# Tuning a minibinder against an ArsR/SmtB transcription factor

A proline near the start of a helix is the landmark of this site, a small nonpolar ring among polar and positively charged side chains. It belongs to the target, a metalloregulator of the ArsR/SmtB transcription factor family from Alteromonadales. All structures and binding effects here are computed, not measured in a lab.

Target sequence: MNPTEFYKNLADDIRLKSILLIAQEGELCVCELMTALAESSQPKISRHLALLKSSGLLLTRKQKQWVFYTINPDIPAWAQQVITLTLKENIDFITSNLQALDIMGARPERIASCCE

Starting 65-residue binder: LSPRELAIRDALGRMFDRGPFLHLDLDDEEDLAEIARMTPAEVGEPDSPENHRAVRAAIDWLADQ

Co-folded model of the target and the binder:
């Protein structure tokens, strides 16, 4: 992954916030991201997540009917450090998104509520 | 959209209206094939490049609304 592609993928509020939220939480599903981002359009969020996955920034795992997104542990160390630093020094950028996620409840309860 | 793409779009709209479609991974061709199989209109072989493109086109249309 070259730096131009890395920054192009993150030069979008939805994609950058998604990366930071996933990095903060460890993993998130599309339902959690829709709630955190206040986005009612699953196809819109799913398209952004597909771009991040195809770039190599995210990995997916499936459990039952759910797809979970994590930061790819194999991205270059410099890219991981940029994500980590951005999150640490700019937590206020996602404070409202983290608050919305908190209202859903803690895991595992909030994962179950996505299905209901 | 083509008639096939419109049929897939309408089926997806109904699926999203019922609740989150949690295993939709647009990079996973098996997920695209599963969506094509769930479409009420005749789509032929769901695991075909034509149907994968139709599912992606329908998703792109929905994402832009």
């Amino acid at each position: 992954m070259n730096p131009t592609e890395f920054y192009k993928n993150l030069a979008d509020d939805i994609r950058l916030k998604s990366i930071l939220l996933i990095a903060q939480e460890g993993e998130l599903c599309v339902c959690e991201l829709m709630t955190a981002l206040a986005e009612s359009s699953q196809p819109k969020i799913s398209r952004h997540l597909a771009l991040l996955k195809s770039s190599g920034l995210l990995l997916t795992r499936k459990q039952k009917q759910w797809v979970f997104y994590t930061i790819n542990p194999d991205i270059p160390a410099w890219a991981q450090q940029v994500i980590t630093l951005t999150l640490k020094e700019n937590i206020d950028f996602i404070t409202s998104n983290l608050q919305a996620l908190d209202i859903m409840g803690a895991r595992p309860e909030r994962i179950a509520s996505c299905c209901e | 959209l083509s008639p096939r793409e419109l049929a897939i779009r309408d089926a997806l709209g109904r699926m999203f209206d019922r609740g989150p479609f949690l295993h939709l991974d647009l990079d996973d061709e098996e997920d695209l094939a599963e969506i094509a199989r769930m479409t009420p209109a005749e789509v032929g072989e769901p695991d075909s490049p034509e149907n994968h493109r139709a599912v992606r086109a329908a998703i792109d249309w929905l994402a832009d609304q």

Each mutant is compared with the parent, meaning the best design at that point.

## The helical contacts and the binder's long loop

With Phe16Val and Asp27Val, the binder is predicted to bind less tightly. In the parent, Phe16 rests against target Gln42 and Pro43, and Asp27 against target Lys53. The mutant cannot be placed reliably. Valine may be too short to replace the phenyl ring, but either mutation could be responsible.

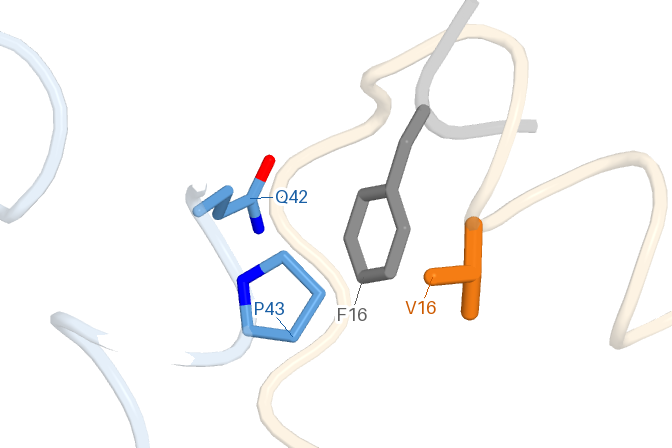
Phe16Val beside target Gln42 and Pro43, with the old side chain gray, the new one orange and target residues blue. Only one of the repeated predictions is pictured each time, with dashes for its possible hydrogen bonds; a bond that most other predictions lack is treated as absent in the text.

If Asp27Gly and Ile59Met are made, binding is expected to be better. Gly27 gives up most of the contact with target Lys53, while Met59 settles against target Pro43, which isoleucine only grazed. Binder Phe21 also gains target Met34 and Cys114, and binder His23 gains target Cys29. Methionine's reach, a more flexible loop or both may help. This becomes the parent.

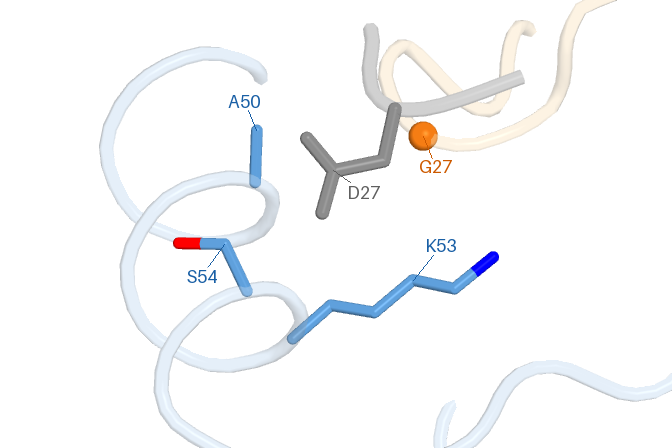
Asp27Gly with target Ala50, Lys53 and Ser54.

Where Phe21Tyr and Pro40Leu are made, predicted affinity climbs. Phe21 lay against target Cys31, Met34 and Cys114, whereas Tyr21 makes a backbone hydrogen bond to target Gln42. Binder Leu22 loses its own bond to that glutamine and picks up target Cys31. Position 40 has no lasting contact either way, so the contacts do not clearly explain the gain. Both mutations carry forward.

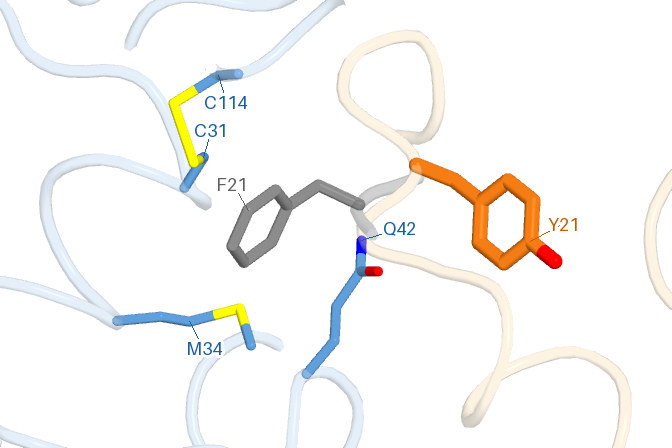
Phe21Tyr with target Cys31, Met34, Gln42 and Cys114.

## The binder's third helix and the acidic contacts

With Tyr21Met and Ala63Phe, the binder is predicted to bind far less tightly. No dependable pose emerges. The parent's Ala63 tucks its methyl against target Pro43 and Arg47, where a phenyl ring may not fit, though losing the ring at 21 could matter too.

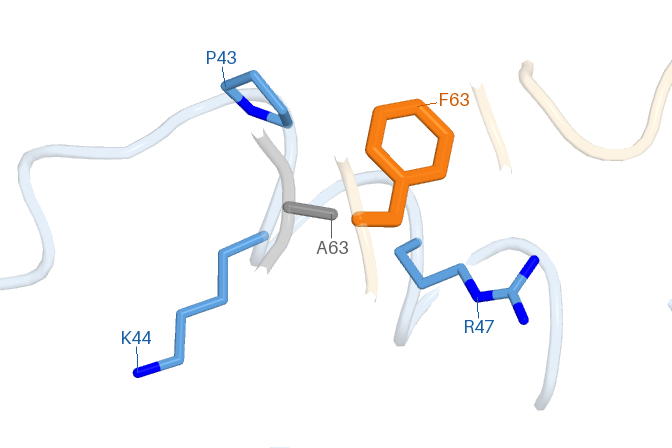
Ala63Phe with target Pro43, Lys44 and Arg47.

If Leu22Met and Ala63Gln are made, binding is expected to be poorer. Met22 keeps the backbone hydrogen bond with target Val67 and the contacts with target Cys29, Cys31, Trp66 and Cys115, but loses Cys114. Gln63 touches the same residues as alanine did. Such small differences leave the cause unclear.

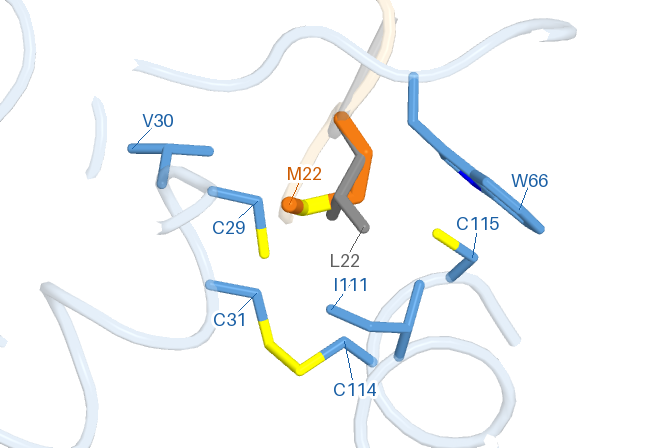
Leu22Met among target Cys29, Cys31, Trp66, Cys114 and Cys115.

Where Asp28Gln and Ala63Asp are made, predicted affinity falls sharply. The parent's Asp28 forms a salt bridge with target Lys62, which neutral glutamine cannot reproduce, and Asp63 puts a charge where a methyl was nestled. Either could hurt, but there is no trustworthy pose to check.

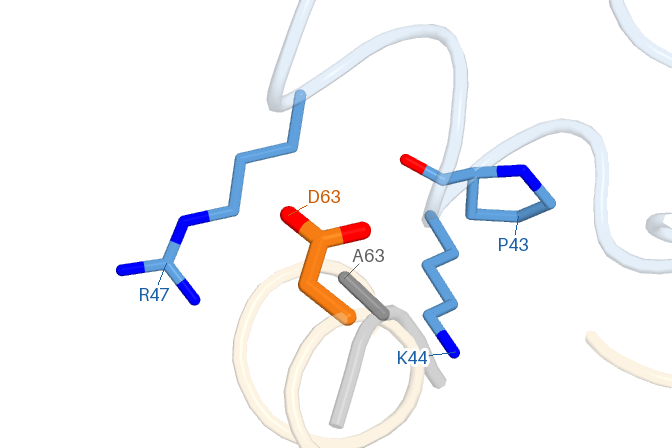
Ala63Asp with target Pro43, Lys44 and Arg47.

With Asp31Ser and Leu62Ile, the modelled binding is much weaker. Serine removes the other carboxylate paired with target Lys62. Isoleucine branches closer to the backbone than leucine and may fit less well against target Pro43. Both ideas rest on the parent's contacts, since the mutant's placement is uncertain.

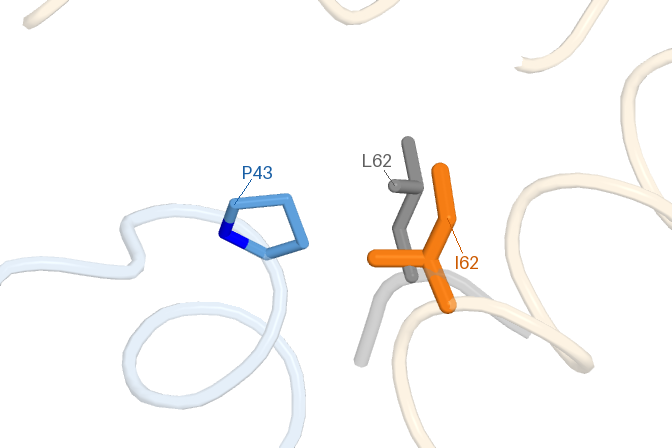
Leu62Ile beside target Pro43, with the mutant laid onto the parent's pose.

If Tyr21Arg and Asp28Arg are made, binding is expected to be far poorer. Arg21 only brushes target Gln42, without the backbone hydrogen bond. Arg28 brings a positive charge close to target Lys62, probably turning attraction into repulsion. New contacts between binder His23 and target Trp66 and Cys115 evidently do not compensate.

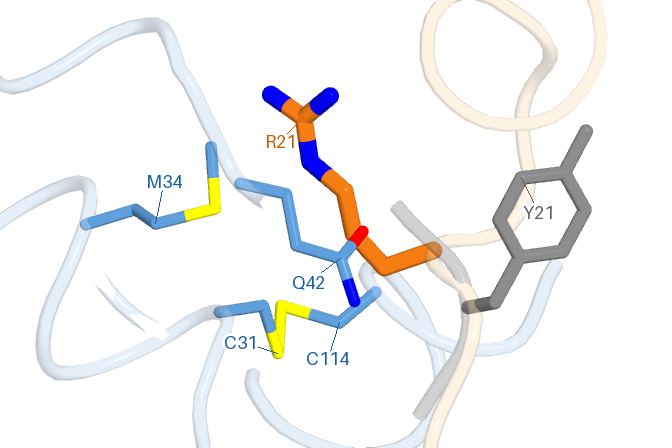
Tyr21Arg with target Cys31, Met34, Gln42 and Cys114.

## The loop along the target's cysteines and strands

Where Pro20Ile, Leu22Val, Leu26Lys and Asp31Leu are made, predicted affinity drops steeply. In the parent, Pro20 touches target Cys31 and Met34, Leu22 lies among the target's cysteines, Leu26 meets target Ser46, and Asp31 pairs with target Lys62. With all four changed and no reliable pose, the blame cannot be divided.

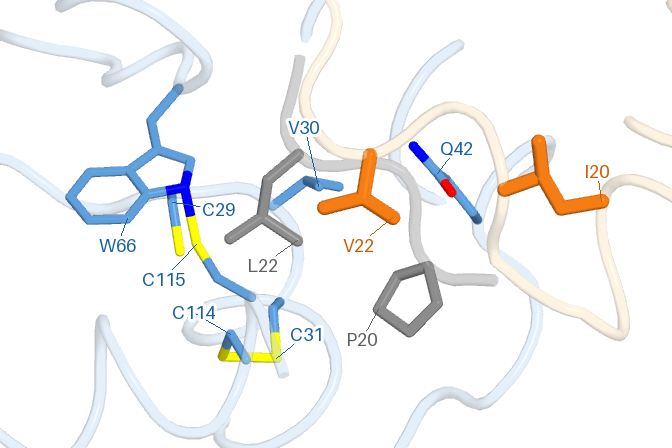
Leu22Val and Pro20Ile laid onto the parent's pose, near target Cys29, Cys31, Trp66 and Cys114.

With Phe16Met, Pro20Met, Tyr21His and Asp60Glu, the binder is predicted to hold the target far less tightly. Met16 keeps target Pro43 but loses Gln42, and positions 20 and 21 no longer make steady contact. The longer Glu60 does form a salt bridge with target Arg47, which apparently cannot cover those losses.

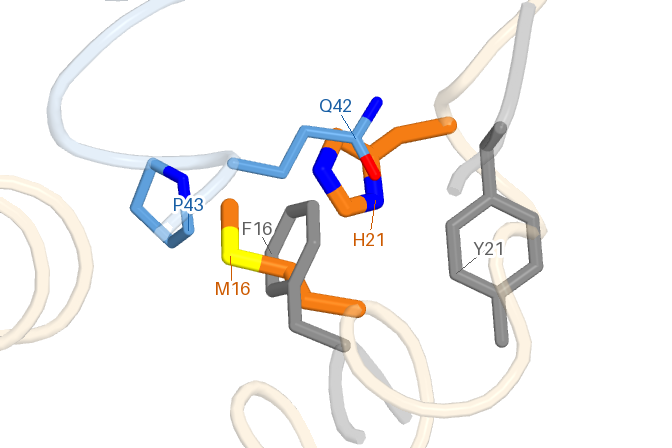
Tyr21His and Phe16Met with target Gln42 and Pro43.

If Leu22Ala and Asp25Leu are made, computed binding is much poorer. The parent's Asp25 forms a salt bridge with target Lys53 and a hydrogen bond with target Thr60, and a leucine side chain can do neither. Alanine meanwhile removes most of the bulk that met target Trp66 and the cysteines. No convincing pose is found.

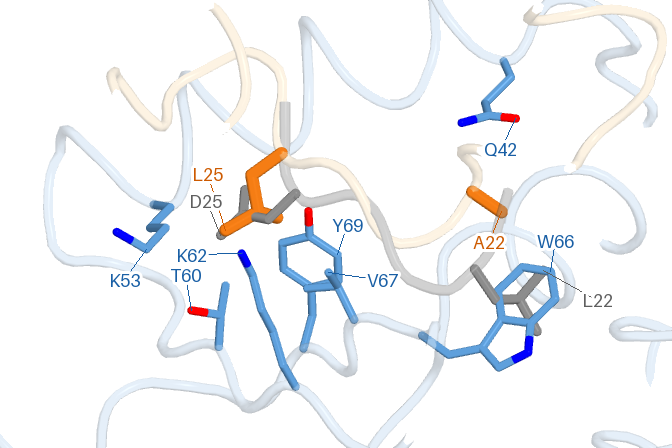
Leu22Ala and Asp25Leu with target Lys53, Thr60, Trp66 and Val67.

Where Leu22Asp and Asp64Glu are made, predicted affinity is about preserved. Asp22 retains the backbone bond with target Val67 and most of leucine's neighbours. It loses target Cys114 but adds hydrogen bonds to the backbone of target Val30 and Cys31, which may offset the cost of placing a charge there. Glu64 keeps the salt bridge with target Arg47. The parent stays unchanged.

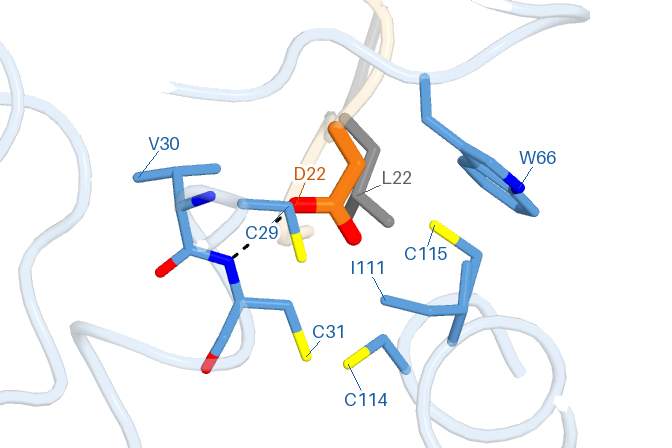
Leu22Asp with target Cys29, Val30, Cys31 and Trp66.

With Phe16Asp, Leu22Val, Leu24Asp and Asp31Tyr, the binder is predicted to bind much less tightly. It also sits differently: Asp16 pairs with target Arg47, Val22 moves to target Gln42, and Asp24 meets target Gln65. Tyr31 lies against target Gln42, Pro43 and Ser46, and the bridge from this position to target Lys62 is gone. These new contacts seem a poor exchange for the old arrangement.

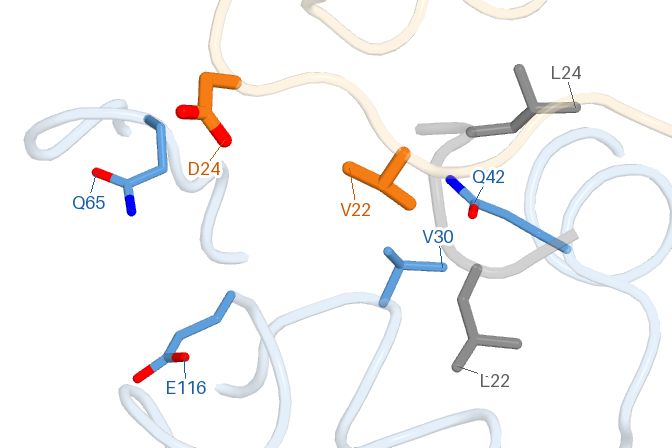
Leu22Val and Leu24Asp near target Val30, Gln42, Gln65 and Glu116, with the parent laid onto the new pose.

## Around target Gln42 and Ser46

If Pro3Glu, Pro20Glu, Tyr21Phe and Leu26Trp are made, binding is expected to be far better. Leu26 touched target Ser46, while Trp26 spreads across target Pro43, Ser46 and Arg47. Phe21 keeps the backbone bond to target Gln42, which needs no hydroxyl. Neither glutamate makes steady contact, though their charge may suit this basic site. The larger ring at 26 is a plausible contributor, but it is not tested alone. All four mutations enter the parent.

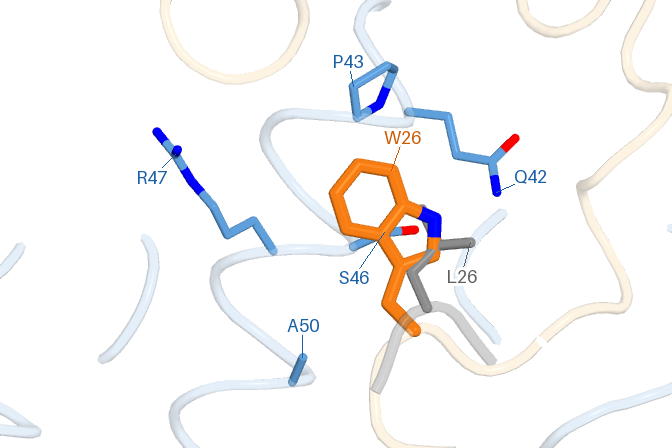
Leu26Trp with target Pro43, Ser46 and Arg47.

Where Phe16Gln, His23Pro, Asp25Glu and Gln65Asp are made, predicted affinity falls a long way. The pose is too uncertain to read. Glutamine removes the ring beside target Pro43, proline constrains the backbone next to target Gln65, and Glu25 may overshoot target Lys53 and Thr60. The binder's own Gln65 only grazed target Lys44.

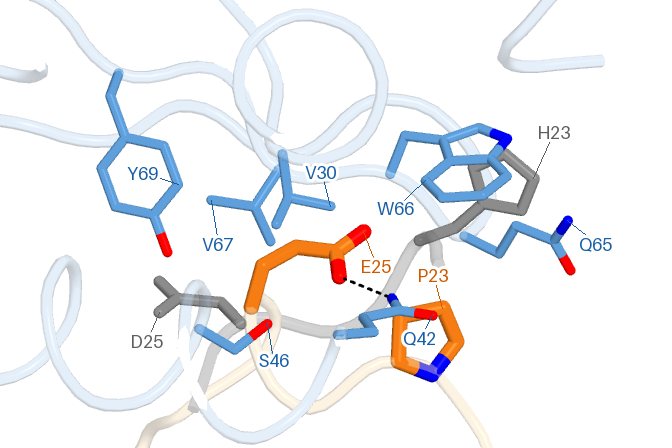
Asp25Glu and His23Pro with target Gln65, Trp66, Val67 and Tyr69.

With Phe21Glu and Gln65Val, the modelled binding is far weaker. Glu21 still touches target Gln42 but lacks the backbone hydrogen bond, and binder Phe16 loses that glutamine too. Binder position 65 has little contact before or after, so the likelier reading is that the ring at 21 helps hold the loop in place.

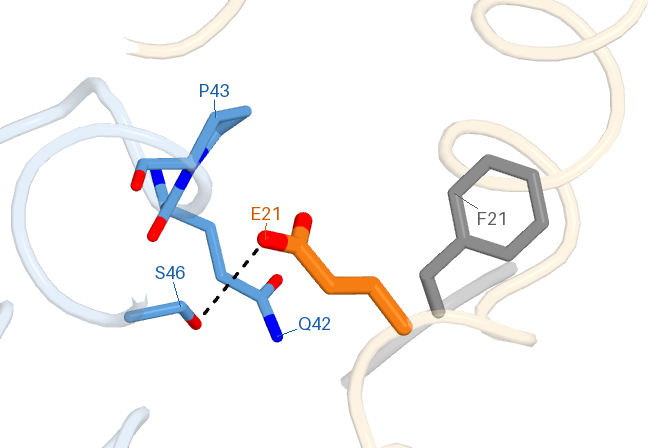
Phe21Glu with target Gln42, Pro43 and Ser46.

If Leu24His and Trp26Phe are made, binding is expected to improve. His24, like leucine, only skims target Val67. Phe26 keeps target Ser46 but gives up Pro43 and Arg47, and binder Leu22 loses contact with target Gln42. The contacts do not explain the gain, though they suggest that tryptophan's extra coverage is dispensable. Both mutations are kept.

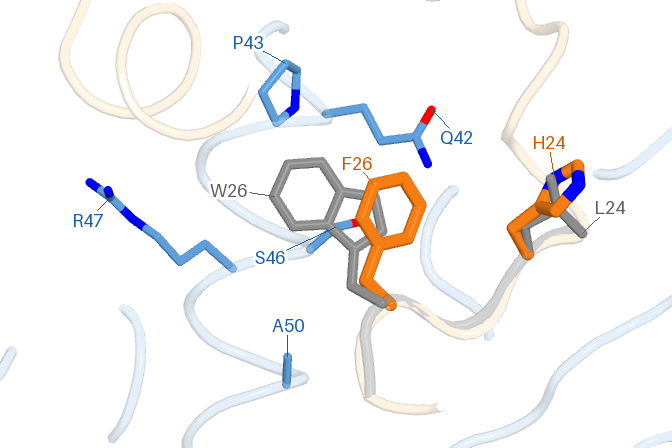
Trp26Phe and Leu24His with target Gln42, Pro43, Ser46 and Arg47.

Where Phe26Tyr and Ala63Met are made, predicted affinity drops sharply. Tyr26 adds a hydrogen bond to target Gln42, and Met63 still touches target Pro43 and Arg47. However, binder Asp60 loses its salt bridge with that arginine, and binder His23 loses its hydrogen bond to the backbone of target Gln65. The added bulk may displace these partners. Neither mutation is kept.

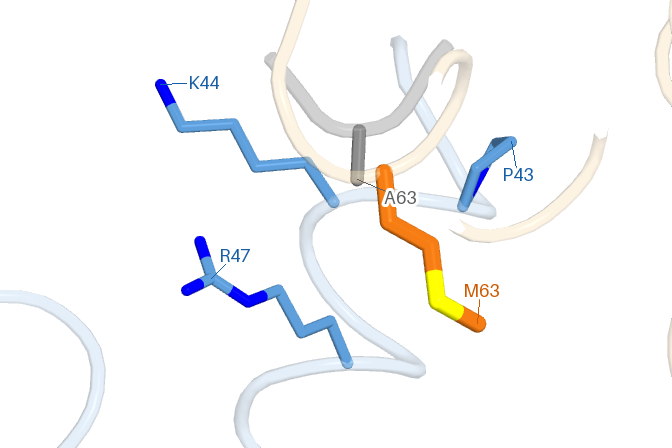
Ala63Met with target Pro43, Lys44 and Arg47.

## The whole interface

The best design overall is the mutant that introduces Leu24His and Trp26Phe, and it is predicted to bind far better than the starting binder. Its net mutations are Pro3Glu, Pro20Glu, Leu24His, Leu26Phe, Asp27Gly, Pro40Leu and Ile59Met, with position 21 back at phenylalanine.

Its sequence: LSERELAIRDALGRMFDRGEFLHHDFGDEEDLAEIARMTLAEVGEPDSPENHRAVRAAMDWLADQ

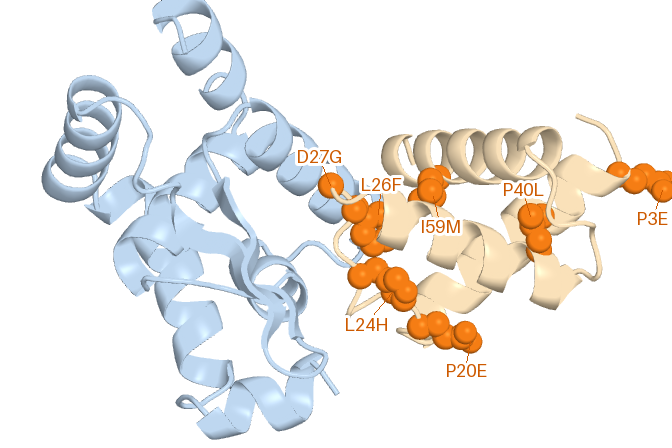
The whole complex, with the target pale blue, the binder pale orange and side chains that differ from the start as orange spheres.

The predictions favor nonpolar cover for target Pro43, supplied by binder Phe16, Leu62 and a small Ala63. In the binder's loop they favor phenylalanine or tyrosine at 21, with a backbone bond to target Gln42, along with His23 against target Gln65 and Cys115. At binder position 26, phenylalanine or tryptophan suits target Ser46. Binder position 22 accepts leucine or aspartate.

Around that core they favor acidic binder residues: Asp25 for target Lys53 and Thr60, Asp28 and Asp31 for target Lys62, and Asp60 and Asp64 for target Arg47.

Every mutant combines mutations, so rules for single positions remain inferences. With that caveat, the predictions argue against enlarging the binder's Ala63, giving up its six-membered rings at 16 and 21, or removing or reversing the negative charges that face the target's lysines.